Design review: an antibody Fv against ribosomal protein uL22

The target is bacterial uL22, a protein of the large ribosomal subunit. The site comprises helical stretches near its N-terminus, their neighboring loops and the C-terminal tail.

Target sequence: MESRAISRYNRVSARKARLVADVVRGLPVEQAVHALELMPKKAAPIIQKTILAAVANARQKDEAMGMSEADFVISEIIVEEGPTQKRIRARAQGRAFRIRKRTSHIKVTVAAGVETDNAAAGE

Starting Fv: VH: EVQLVESGGGLVQPGGSLRLSCAASGFTFSKAWMSWVRQAPGKGLEWVSLIFRGGITLYADSVKGRFIISRDNSKNTLYLQMNSLRAEDTAVYYCARFSLTVDFDVWGQGTTVTVSS VL: DIQLTQSPSFLSASVGDRVTITCRASQGISSYLAWYQQKPGKAPKLLIYGASRLQSGVPSRFSGSGSGTEFKLTISSLQPEDFATYYCQQTLFKLPFTFGQGTRLEIK

Folding the sequences together gives this model.
């Protein structure tokens, strides 16, 4: 069985988010969460929250009641480029300037009852 | 056969630099998480640094800002650039493969770094 | 930092004895604990991972147990090749990854 969650309009570039996504793709959810907690990266807590949301969505289904994070793997994680926001900041009187903020969308699919990748074995 | 072979150790003065290499064989290096672990003479084991697949790096506080872990997947080689060396960096340095499920399952033989005047 | 304290630090035992080494964590670490054996002049060798799972190629006389804050490595019938230093380690629970101080096991 599969379930999905999406985090949209994240204030992190798609490139930076993909670096983190690549580390955890295919891992068991429990292990992915632990790896993300170690990373000093802006995208890590965002991806972690999205993974846990996908698991929570899965656990709402009758056939998945009683399952824990240990029962799920990350079967898919996709990072898409979102819109770039242009903001004008006024600081003290007399000046305004423009700021560009890249965004991204993160889509996570989790699945139960499948074999997991072993990230360290290099298999 | 899975194998890790360290090289580049030696005698270095305080403040000096040294670069360690670890040649890997027998597994898909580009998918592996790799680490350095050290052991001072007569002491226990101390984790130094880890590099994830994809290149994100982690460091122990004692080496942060001075040591740089890196990898070259085309050469199946892990590196540790050690700068601003201190006497307390004197140790045997082990290259190790890390797994979330199996921990440090493969170790090299180690290379000795001595920081002394 | 998570401190791992091994007891005893030194153990003298005879071939054939049953030996137990304890590792205590300063806070709960679930089952994220490994055990390593190290002989003089050699690299550490992984024995047990996930607190209780035996690594491939490790003799069945080695076993691990525990969860949370207290963990044990047991050797059911000590052999001559088992005289070494043993380390516990926590991984992936919290940085930095930490090792116990070691338990040196010697022949009586």
């Amino acid at each position: 069985m599969e379930s999905r969650a999406i985090s949209r309009y994240n204030r992190v570039s798609a490139r930076k988010a993909r670096l983190v996504a690549d580390v955890v793709r295919g891992l068991p959810v429990e292990q992915a969460v632990h790896a993300l907690e170690l990373m000093p990266k802006k995208a890590a807590p965002i991806i972690q929250k999205t993974i846990l949301a996908a698991v929570a969505n899965a656990r709402q289904k009758d056939e998945a009641m009683g399952m824990s994070e240990a029962d799920f793997v990350i079967s898919e994680i996709i990072v898409e480029e979102g819109p770039t926001q242009k903001r004008i900041r006024a600081r003290a009187q007399g000046r305004a300037f423009r700021i560009r903020k890249r965004t991204s969308h993160i889509k996570v699919t989790v699945a139960a009852g499948v074999e997991t990748d072993n990230a360290a074995a290099g298999e | 056969e899975v194998q890790l072979v360290e090289s580049g150790g030696g005698l270095v003065q305080p403040g000096g630099s040294l670069r360690l290499s670890c040649a890997a064989s027998g597994f898909t290096f580009s998918k592996a998480w790799m680490s350095w672990v050290r052991q001072a003479p007569g002491k226990g084991l101390e984790w130094v640094s880890l590099i994830f697949r994809g290149g994100i790096t982690l460091y122990a506080d004692s080496v942060k800002g001075r040591f740089i872990i890196s990898r070259d997947n085309s050469k199946n080689t892990l590196y540790l650039q050690m700068n601003s060396l201190r006497a307390e960096d004197t140790a045997v340095y082990y290259c190790a493969r890390f797994s979330l499920t199996v921990d440090f399952d493969v170790w090299g033989q180690g290379t000795t770094v001595t920081v002394s005047s | 930092d998570i401190q791992l304290t091994q007891s005893p630090s030194f153990l003298s035992a005879s071939v054939g004895d049953r030996v137990t080494i304890t590792c205590r964590a300063s806070q709960g670490i679930s089952s994220y604990l490994a055990w390593y054996q190290q002989k003089p002049g050699k690299a550490p060798k992984l024995l047990i991972y996930g607190a209780s799972r035996l690594q491939s190629g490790v003799p069945s006389r080695f076993s691990g147990s525990g969860s949370g804050t207290e963990f044990k490595l047991t050797i059911s019938s000590l052999q001559p090749e088992d005289f070494a230093t043993y380390y516990c380690q926590q991984t992936l629970f919290k940085l930095p990854f930490t090792f116990g101080q070691g338990t040196r096991l010697e022949i009586k």

Numbering is sequential along each chain, and binder residues are marked heavy or light. The site spans target L19 to K41 and N118 to E123. All structures and binding effects here are computed, and none is measured. Each variant is made from and compared with the parent, the best design up to that point.

1. Heavy S99A replaces a CDR-H3 serine that rests against target A120. With it, the binder is predicted to bind more tightly, and this variant becomes the parent. The alanine makes no steady target contact, so the contacts do not explain the gain.

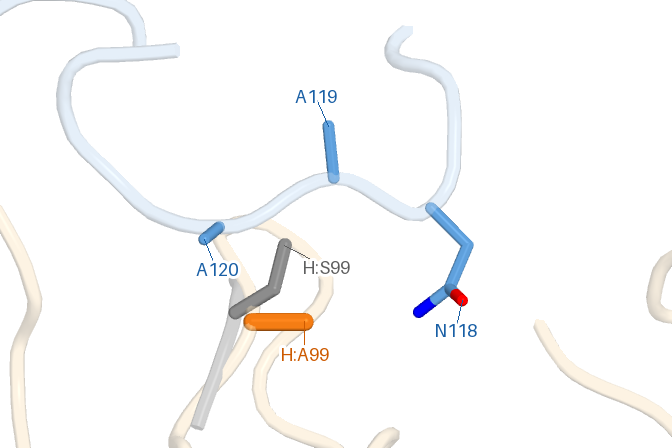
Heavy S99A near target N118, A119 and A120, with the old binder laid onto the new pose; in close-ups the old side chain is gray, the new one orange and the target blue. Here and below, any dashes link polar atoms that lie close in one sampled model; the text goes by what most predictions agree on, which may be fewer bonds.

2. Heavy F52L + light F93G replaces two phenylalanines, which touch target V23 and H34 respectively. Modelled binding moves sharply downward, and the parent stays. The variant cannot be placed reliably on the target. Losing two rings probably removes too much nonpolar surface, though their effects cannot be separated.

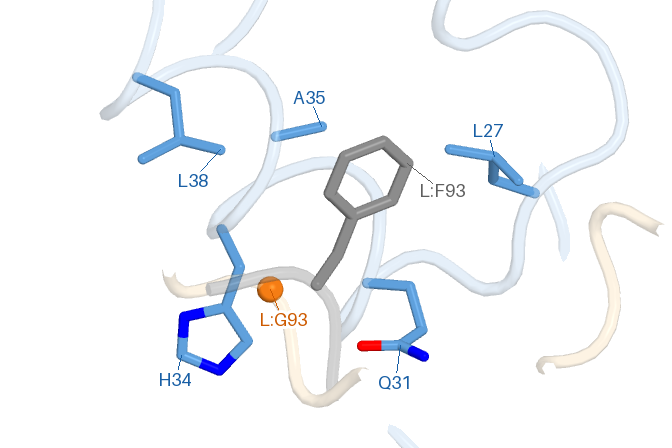
Light F93G near target Q31, H34 and L38, with the variant laid onto the earlier design's pose.

3. Heavy L100I + light Y32L alters a leucine touching target L27 and A121 and a tyrosine hydrogen-bonded to target E30. The predicted grip tightens, and both replacements carry forward. Heavy I100 now meets target L27 and Q31, light L32 lies against target H34, and light L92 gains contact with target Q31. A closer fit along this helix may outweigh the lost hydrogen bond, but neither replacement can be credited alone.

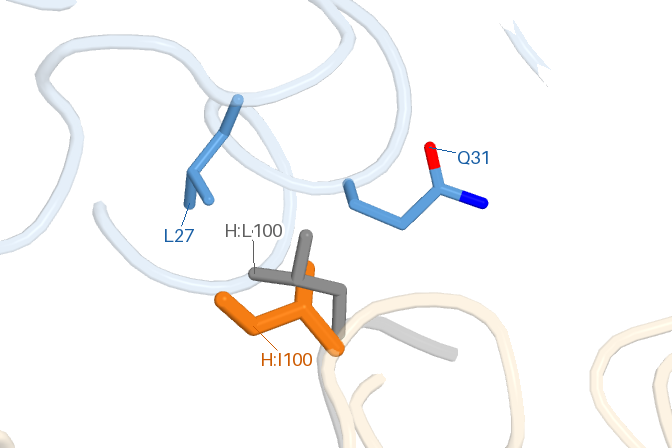
Heavy L100I beside target L27 and Q31, with the old binder laid onto the new pose.

4. Heavy F52A + I56V shortens two CDR-H2 side chains: the first covers target V23, A35 and M39, the second target L19, V20, M39 and K41. Carrying both, the binder is expected to attach far less firmly, so the parent stands. No dependable pose emerges. The smaller pair probably leaves this largely hydrophobic patch underfilled.

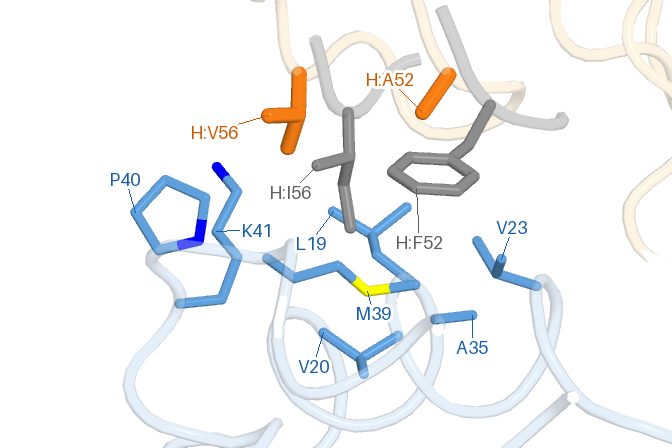
Heavy F52A + I56V among target L19, V20, V23, A35, M39 and K41.

5. Heavy K31S replaces a CDR-H1 lysine that only grazes target E123. The binder appears, in the model, to bind about as tightly, and the parent is retained. The serine just brushes target A121. The lysine's charge seems to add little, despite the nearby glutamate.

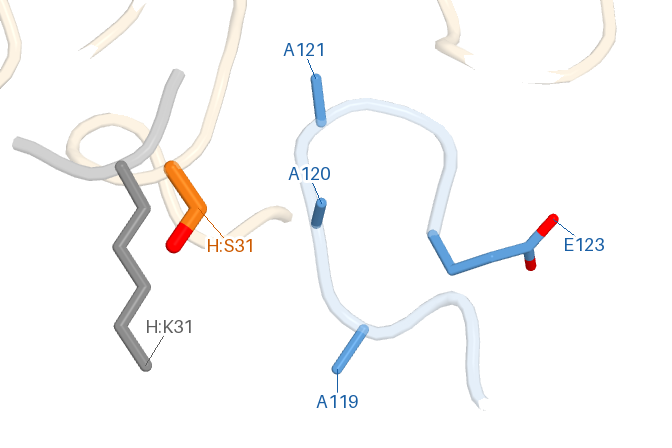
Heavy K31S near target A121 and E123.

6. Heavy F52L + I100V changes the ring over target V23, A35 and M39 and the isoleucine against target L27 and Q31. Computed binding falls steeply, and the pair is dropped. Heavy L52 no longer reaches target A35, and heavy V100 loses target L27. Both remain nonpolar, which suggests that size and shape matter at one or both positions.

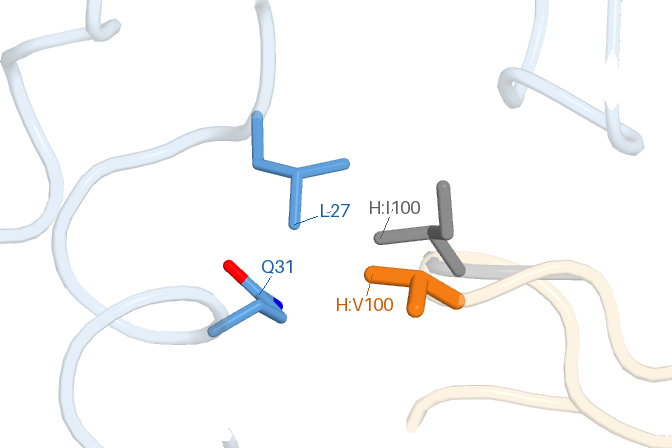
Heavy I100V beside target L27 and Q31.

7. Light K94S alters a CDR-L3 lysine in marginal contact with target L38. The predicted grip stays much as it was, and so does the parent. The serine makes the same faint contact, so this side chain probably contributes little.

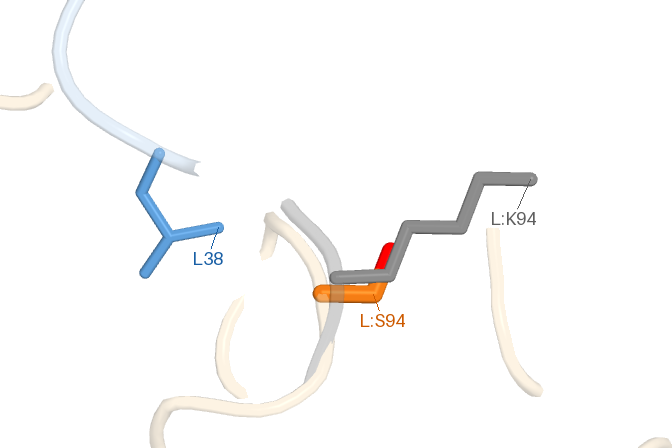
Light K94S near target L38.

8. Heavy L58D + I100V replaces a leucine resting on target L38 and the isoleucine touching target L27 and Q31. The variant is expected to attach much less firmly and is set aside. Heavy D58 only skims target L38 and P40, heavy V100 again misses target L27, and heavy I56 loses target M39. A carboxylate is a poor partner for leucine, but the valine may account for some or all of the loss.

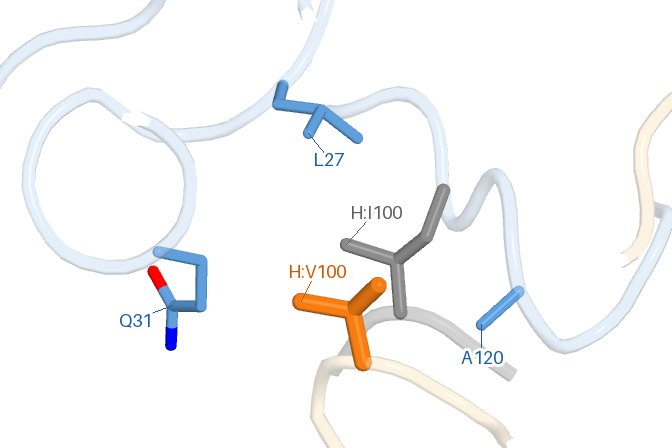
Heavy I100V with target L27, Q31 and A120.

9. Heavy R53W + A99Y replaces an arginine that hydrogen-bonds to the backbone of target D22, V23 and R25, and an alanine that grazes target A121. Predicted binding is far weaker, and the parent stays. Heavy W53 touches target D22 and V23 without those bonds, while heavy Y99 contacts target N118, A120 and A121. Light S30 gains a hydrogen bond to target E30, but heavy W33 loses target A35 and heavy I56 loses target L19. Arginine is well suited to the exposed carbonyls at a helix end, so its removal is a plausible cause, as is the tyrosine's bulk shifting the fit.

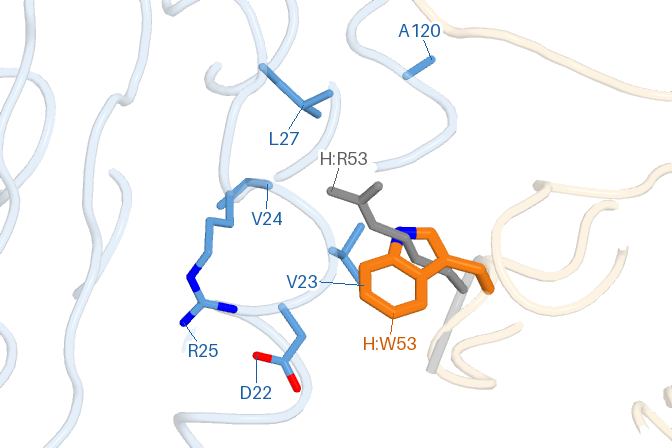
Heavy R53W beside target D22, V23 and R25.

10. Heavy F52V + A99F removes the ring covering target V23, A35 and M39 and adds one where alanine lightly meets target A121. Modelled binding moves far downward, and neither replacement is kept. The pose is too uncertain to read contacts from. A gap at heavy 52, crowding at heavy 99, or both could be responsible.

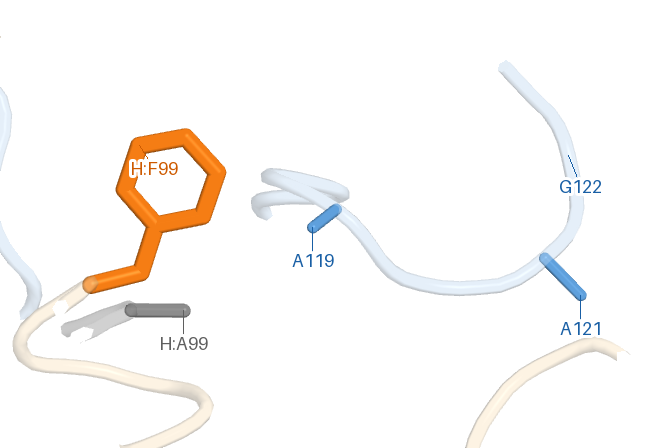
Heavy A99F near target A119, A121 and G122.

11. Light L92T + F97V alters two CDR-L3 residues, the leucine touching target Q31 and A35 and the phenylalanine touching target L38. The computed grip loosens greatly, leaving the parent in place. The variant finds no convincing position on the target. These shorter, beta-branched side chains may fail to cover the helix face.

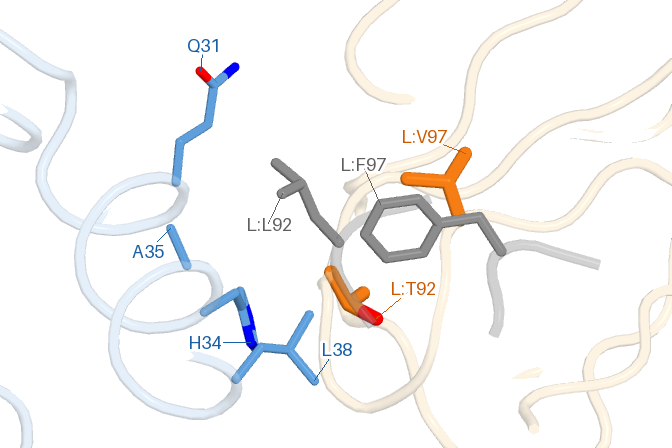
Light L92T + F97V facing target Q31, H34, A35 and L38.

12. Heavy T101L + light L32M replaces residues lying against target P28 and H34 respectively. The binder is expected to attach with about equal firmness, and the parent is retained. Both contacts persist, and heavy L101 adds a backbone hydrogen bond to target Q31, while heavy I56 loses target L19. Either both positions are tolerant or the changes offset each other.

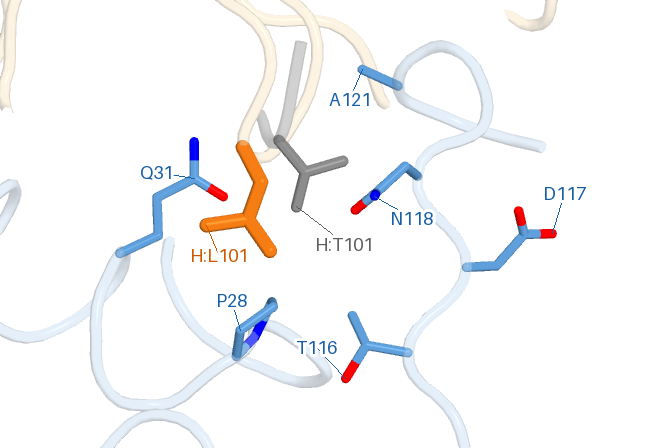
Heavy T101L near target P28, Q31 and N118.

13. Heavy I100L + light F97S restores the original leucine where isoleucine touches target L27 and Q31, and replaces the ring on target L38. The binder is predicted to bind far less tightly, so the pair is discarded. Heavy L100 keeps only target L27, light S97 has no lasting contact, and light L92 shifts from target Q31 to L38. A small polar serine is an unlikely substitute for the ring, though the reversion may also cost something.

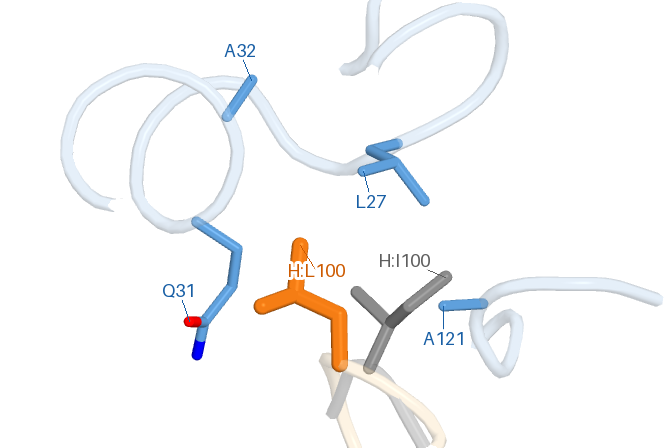
Heavy I100L beside target L27 and Q31.

14. Heavy K31S + W33F changes the lysine grazing target E123 and a tryptophan touching target V23, L27 and A35. Modelled binding moves upward, and both replacements are kept. Heavy S31 brushes target A119 and G122, heavy F33 meets target V23 and A120, and heavy T28 regains the backbone hydrogen bond with target G122 seen at the start. Since K31S alone made little difference to the same parent, the gain probably comes from W33F, at least in this pairing. The smaller ring may let the target's tail settle against CDR-H1.

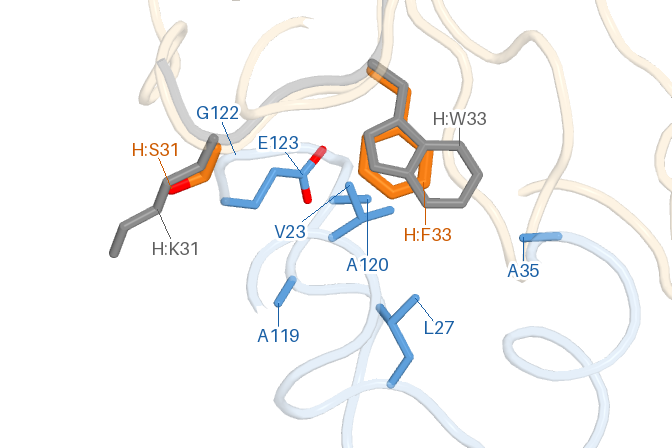
Heavy K31S + W33F with target V23, L27, A35, A120, G122 and E123.

Variant 14 is the best design overall, carrying heavy K31S + W33F + S99A + L100I and light Y32L. Its modelled interface is confident, and its predicted binding is far better than the starting Fv's.

Final Fv: VH: EVQLVESGGGLVQPGGSLRLSCAASGFTFSSAFMSWVRQAPGKGLEWVSLIFRGGITLYADSVKGRFIISRDNSKNTLYLQMNSLRAEDTAVYYCARFAITVDFDVWGQGTTVTVSS VL: DIQLTQSPSFLSASVGDRVTITCRASQGISSLLAWYQQKPGKAPKLLIYGASRLQSGVPSRFSGSGSGTEFKLTISSLQPEDFATYYCQQTLFKLPFTFGQGTRLEIK

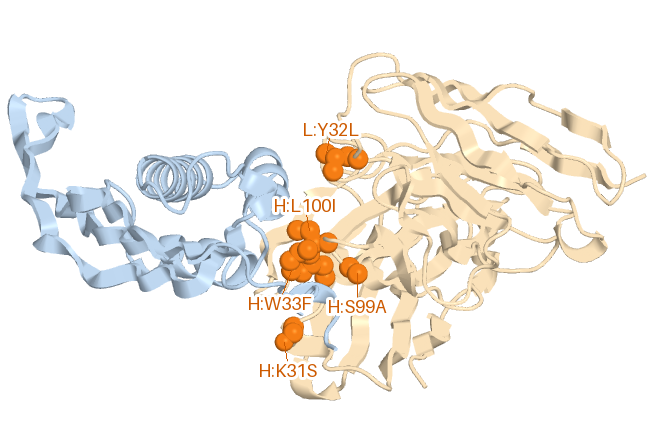
The final complex, with the target pale blue, the binder pale orange and side chains that differ from the start as orange spheres.

The predictions favor broad nonpolar coverage of the target's helices. Heavy F52 and I56 cover the patch formed by target L19, V20, V23, A35 and M39, while heavy L58 and light L95 and F97 surround target L38. Heavy I100 spans target L27 and Q31, light L32 meets target H34, and light L92 meets target A35. Polar anchoring is to the target's backbone: heavy R53 bonds to D22, V23 and R25, heavy R97 to A121, and heavy T28 to G122.

Beside the tail, the predictions favor alanine at heavy 99 and phenylalanine over tryptophan at heavy 33. Heavy 31 and light 94 each accept serine. They disfavor shrinking heavy F52, I56 or I100 or light L92, F93 or F97, putting a charge at heavy 58, removing heavy R53, and placing a ring at heavy 99. Each of these warnings rests on paired replacements, with the firmest support at heavy 52, where all variants lacking the phenylalanine are predicted to bind far more weakly.